The target was a CoA-binding domain-containing protein from Negativicoccus succinicivorans, possibly a single domain of it. Its site consisted mostly of loops, with a hydrophobic patch bordered by charged side chains and accessible backbone.

Target sequence: MTVQEALQKKVWAVVGATPKPEKFGYKVYTVLKKNDYEVYPVHPNATEIDGSPVYHSVLDLPVVPDVVDLVVGEEPGLKAVAECAEKGVKTMWFQPGADTPRVLEAAKNAGINVIQDCVLVRL

Starting nanobody: QLQLVESGGGLVQAGGSLRLSCTASGSNYDMGWFRQGPGKEREFVAYINWDGSITYYADSVKGRFTISRDNAKNTLYLQMNSLKSEDTAVYYCAALVVGYGDIDIVWGKGTRVTVSS

Residues are numbered sequentially along each chain, without an antibody scheme. All structures and outcomes came from computational predictions of the interface, not from measurement. Each mutant was compared with its parent, the best design up to that point.

The first mutation, W50S, removed a tryptophan that hydrogen-bonded to the backbone of target D99 and lay against target P101. The predicted verdict was a large improvement, and this mutant became the parent. Serine made no lasting contact, but the nanobody shifted, trading some packing for hydrogen bonds from its Y56 and Y100 to the target backbone at Q116 and G73, while its L96 reached target F24. The bulky ring had probably obstructed a better seating.

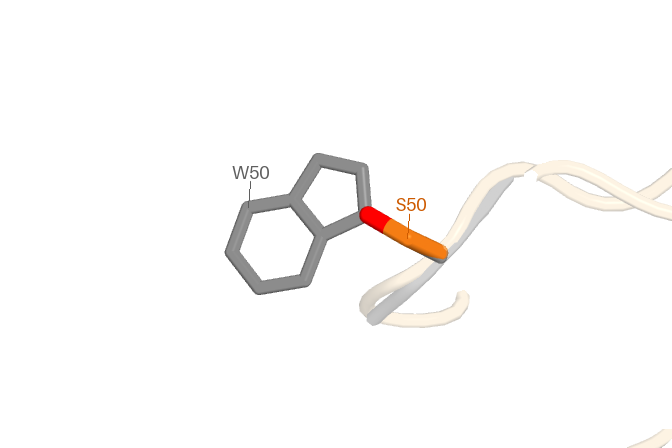
W50S, with the old binder laid onto the new pose; close-ups show old side chains in gray, new ones in orange and any target residues in blue. Here and below, any dashes link polar atoms that lie close in one sampled model; the text follows the consensus of the predictions, so the two can differ.

I103V shortened an isoleucine that rested against target F24, V71 and G97 and shared a backbone hydrogen bond with F24. Predicted binding worsened greatly. The mutant could not be placed reliably, suggesting that the full isoleucine helped anchor the nanobody.

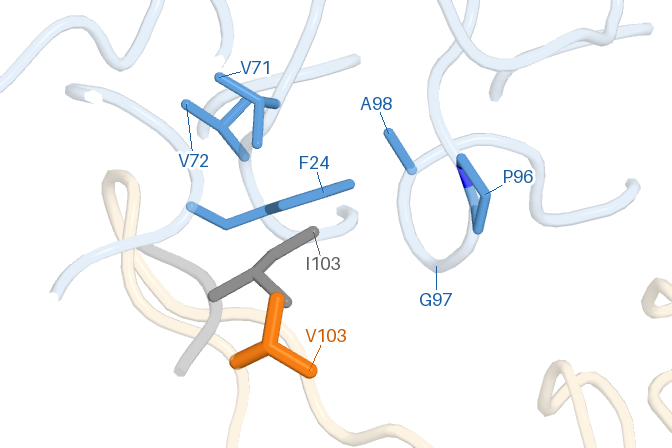
I103V among target F24, V71, V72 and G97.

I54R replaced an isoleucine with no consistent partner on the target. Set against the parent, its modelled binding was superior, and the mutation was kept. Arginine only grazed target D99 and Q116, so the contacts explained little, though a positive charge near D99 may have helped.

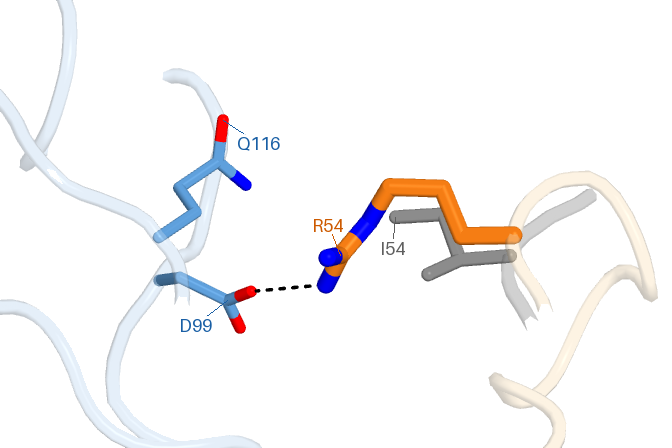
I54R beside target D99 and Q116.

D104S removed an aspartate that leaned on target K23 and formed a salt bridge with it. The computed verdict was neutral, and the parent stayed. Serine hydrogen-bonded to the same lysine, apparently an adequate substitute for the charge pair.

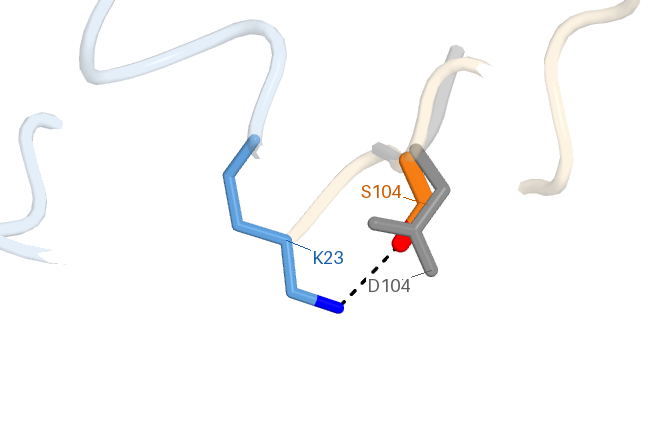
D104S beside target K23.

D104P put proline in place of that same partner of target K23. Predicted binding fell steeply, and no reliable pose emerged. Proline cannot hydrogen-bond through its side chain and restricts the backbone, which may have distorted the loop beside binder I103.

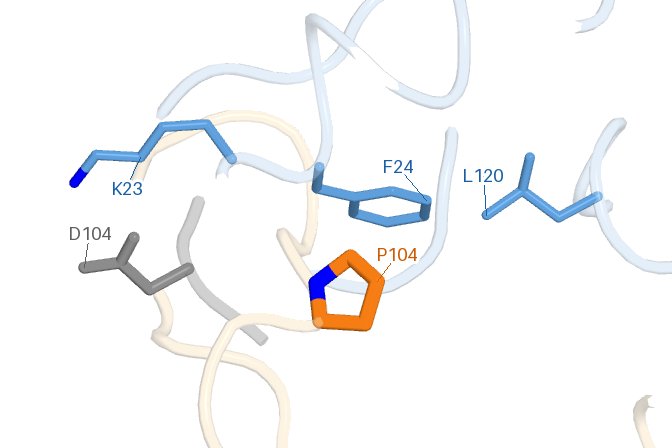
D104P laid onto the parent's pose, with target K23, F24 and L120.

D104T exchanged the aspartate bridging to target K23 for threonine. This seemed to leave predicted affinity where it was, and it was not adopted. Like serine, threonine hydrogen-bonded to K23, suggesting that a small polar group sufficed.

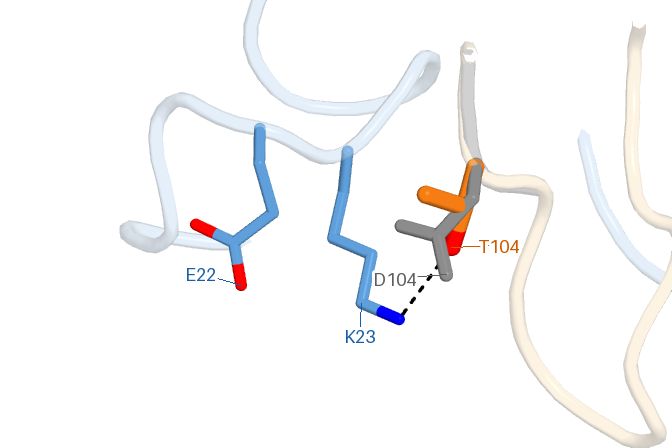
D104T near target E22 and K23.

The next mutant combined G99E, Y100D and D104S. In the parent, G99 brushed target G73, Y100 bonded backbone to backbone with G73 and lay against target E75 and P76, and D104 paired with target K23. The prediction was an improvement, and all three were carried forward. Binder E99 now formed a salt bridge with K23, replacing those from positions 102 and 104, while S104 hydrogen-bonded to it and D100 had no stable contact. Binder G101 took over the bond to G73, and binder D102 gained one to target H43. The loop's rearranged contacts probably helped, but no single mutation could be credited, and D104S alone had been neutral.

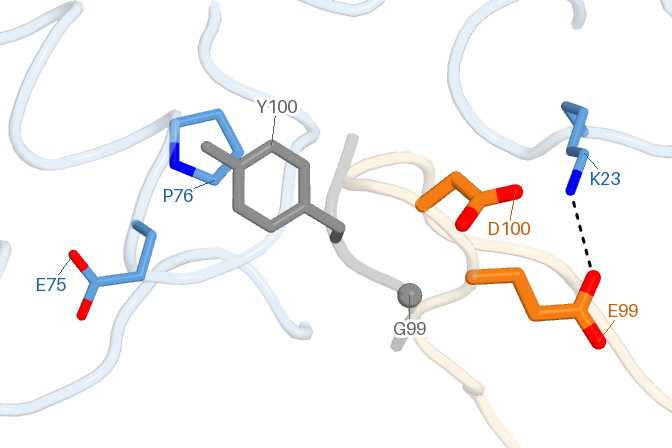
G99E and Y100D with target K23, E75 and P76.

D102A removed an aspartate that touched target K23 and H43 and hydrogen-bonded to the histidine. Modelled binding worsened. Alanine kept only the K23 contact, and binder E99 lost its salt bridge, so the carboxylate seemed to support a small polar network.

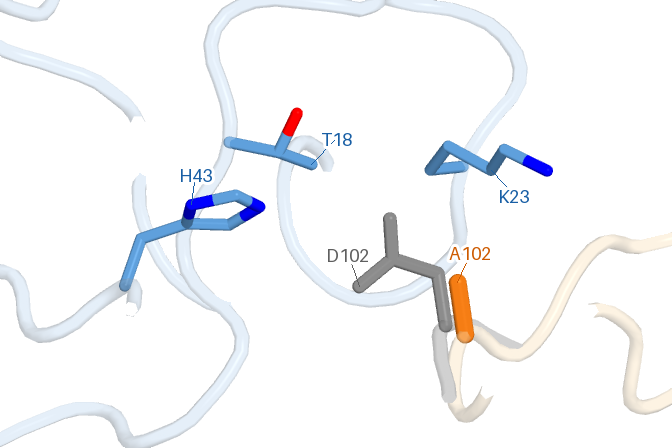
D102A with target T18, K23 and H43.

R54S shortened the arginine, which by now lay along target Q116 and hydrogen-bonded to its backbone. Against the parent, predicted binding was inferior. Serine held no contact, presumably being too short to span the gap.

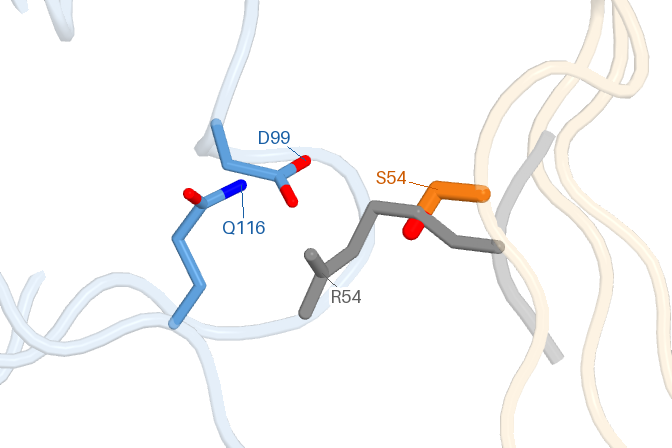
R54S with target D99 and Q116.

L96Y enlarged a leucine seated against target F24 and P96. The computed verdict was strongly unfavorable. Tyrosine touched the same two residues, so the contacts did not explain the loss; its bulk or hydroxyl may have been hard to accommodate.

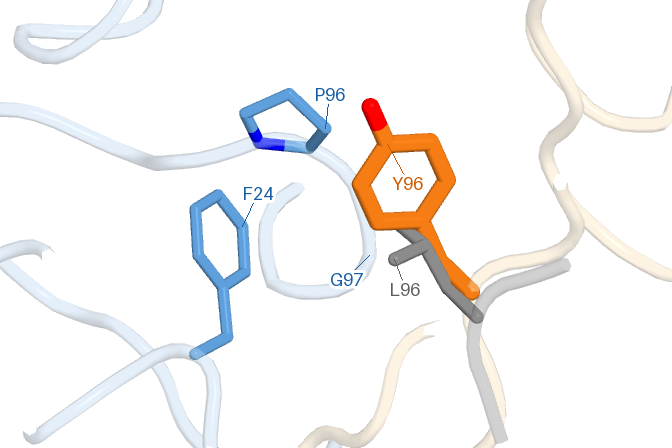
L96Y with target F24, P96 and G97.

S50A, R54S and S104D were made together. Binder S50 had no regular partner, R54 held target Q116, and S104 hydrogen-bonded to target K23. With all three in place, predicted binding fell. Neither A50 nor S54 engaged the target, and D104 regained its salt bridge to K23 as binder E99 lost its own. R54S had been harmful alone and could have accounted for the decline.

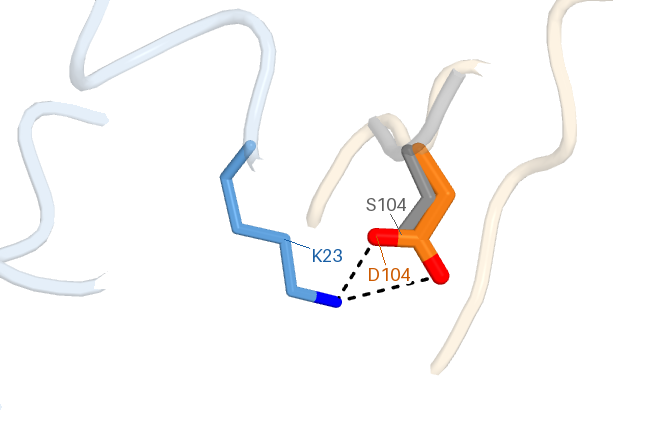
S104D beside target K23.

I103Q put an amide where isoleucine now nestled among target F24, V71, V72, G97 and A98. It appeared to leave modelled affinity far lower. Glutamine kept most of those contacts and even added hydrogen bonds to the target backbone at V72 and G97. These probably failed to repay the cost of stripping water from a polar group in a hydrophobic pocket.

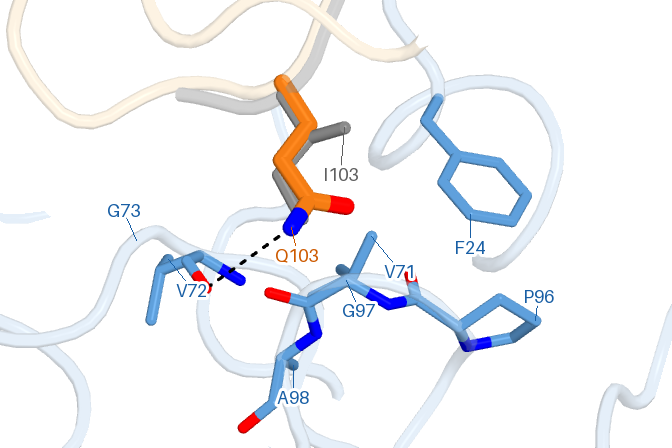
I103Q among target F24, V71, V72, G97 and A98.

G101P replaced the glycine whose backbone bonded to that of target G73. The prediction was essentially no change, and glycine was retained. Proline preserved the bond and added packing against target P44 and P76, perhaps offset by packing lost at binder V98 and D102.

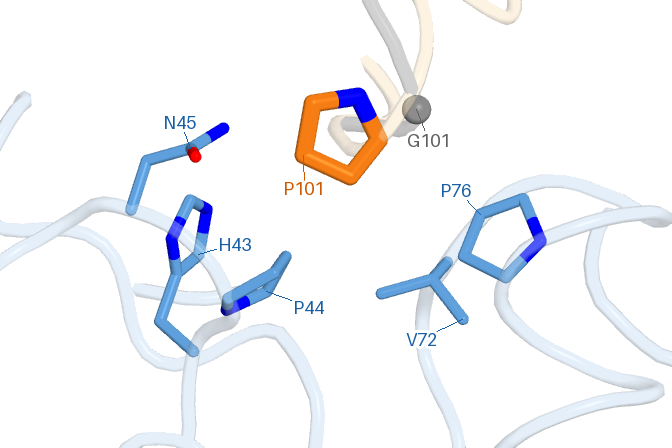
G101P near target H43, P44 and P76.

D30L removed an aspartate that hydrogen-bonded to the backbone of target G97 while sitting near the like charge of target D99. Computed binding worsened. Leucine settled against target P96 instead, suggesting that the hydrogen bond was worth more than the new packing and any relief from repulsion.

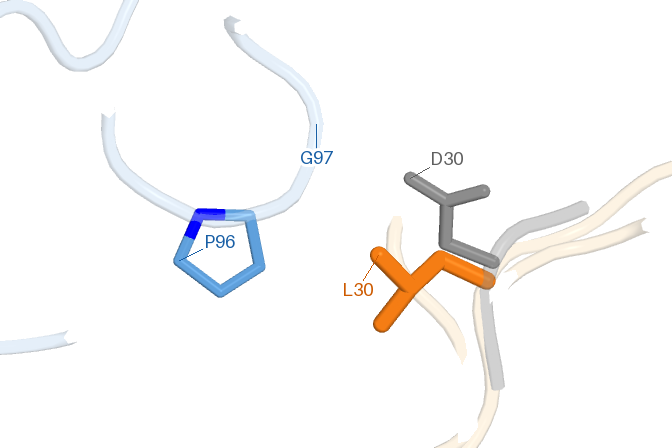
D30L with target P96 and G97.

R54N placed a shorter, neutral side chain where arginine gripped target Q116. Its predicted binding was inferior to the parent's. Asparagine only skimmed target D99 and Q116, while binder Y56 lost its bond to Q116 and binder L96 its contact with target F24. As with serine, arginine's reach or charge was probably missed.

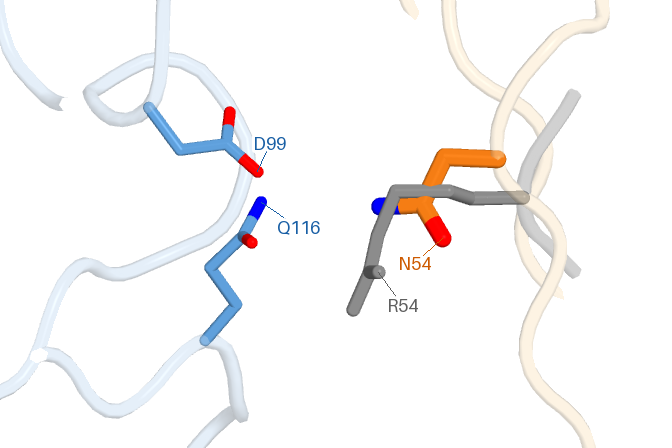
R54N with target D99 and Q116.

V98H swapped a valine resting on target G73 for histidine. The modelled verdict was unfavorable. The ring made only glancing contact with target G73 and G97, although binder R54 gained a salt bridge to target D99. Compact valine probably fitted this glycine surface more closely.

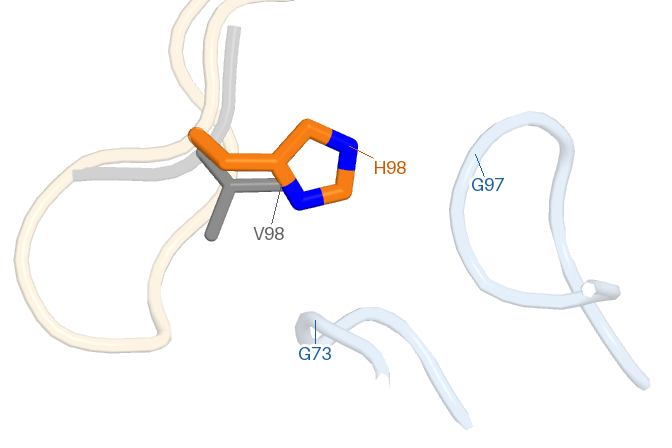
V98H with target G73 and G97.

I103W introduced tryptophan where isoleucine contacted target F24, V71, V72, G97 and A98. With it in place, predicted binding fell sharply, and no dependable pose was found. Taken with valine and glutamine, this suggested a pocket selective for both size and hydrophobicity.

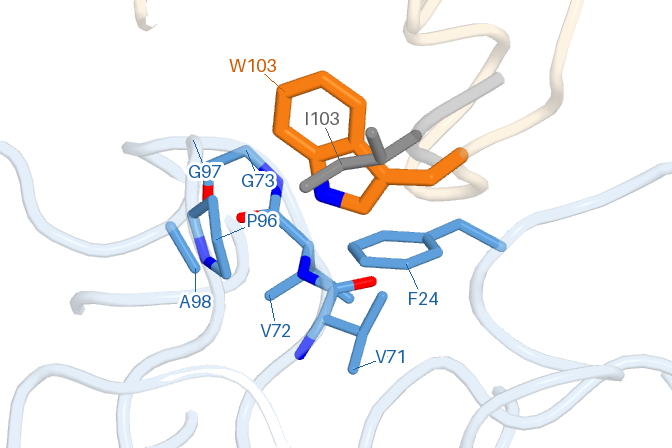
I103W among target F24, V71, V72, G97 and A98.

The best design overall carried W50S, I54R, G99E, Y100D and D104S. It was predicted to bind far better than the starting nanobody, with moderate confidence in the modelled interface.

Final sequence: QLQLVESGGGLVQAGGSLRLSCTASGSNYDMGWFRQGPGKEREFVAYINSDGSRTYYADSVKGRFTISRDNAKNTLYLQMNSLKSEDTAVYYCAALVVEDGDISIVWGKGTRVTVSS

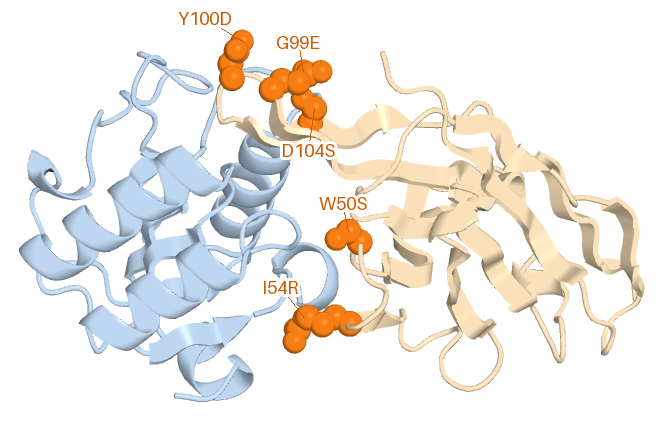
The final complex, with the target in pale blue, the binder in pale orange and side chains differing from the start as orange spheres.

The predictions favored an aliphatic core on the binder: isoleucine at 103 in the pocket around target F24 and V71, leucine at 96 against target F24 and P96, and valine at 98 on target G73. Around it they favored hydrogen bonds to the target backbone, from binder D30 to G97, from binder R54 and Y56 to Q116, and from the main chain of binder position 101, either glycine or proline, to G73. Target K23 and H43 were best met by an acidic, polar loop, with aspartate at 102, glutamate at 99 as part of a combined change, and a small hydrogen-bonding residue at 104.

They disfavored tryptophan at binder position 50, tyrosine at 96, histidine at 98, proline at 104, shorter neutral residues at 54, and nonpolar replacements for the aspartates at 30 and 102. Position 103 looked especially demanding, since smaller, larger and more polar replacements were all predicted to bind far worse.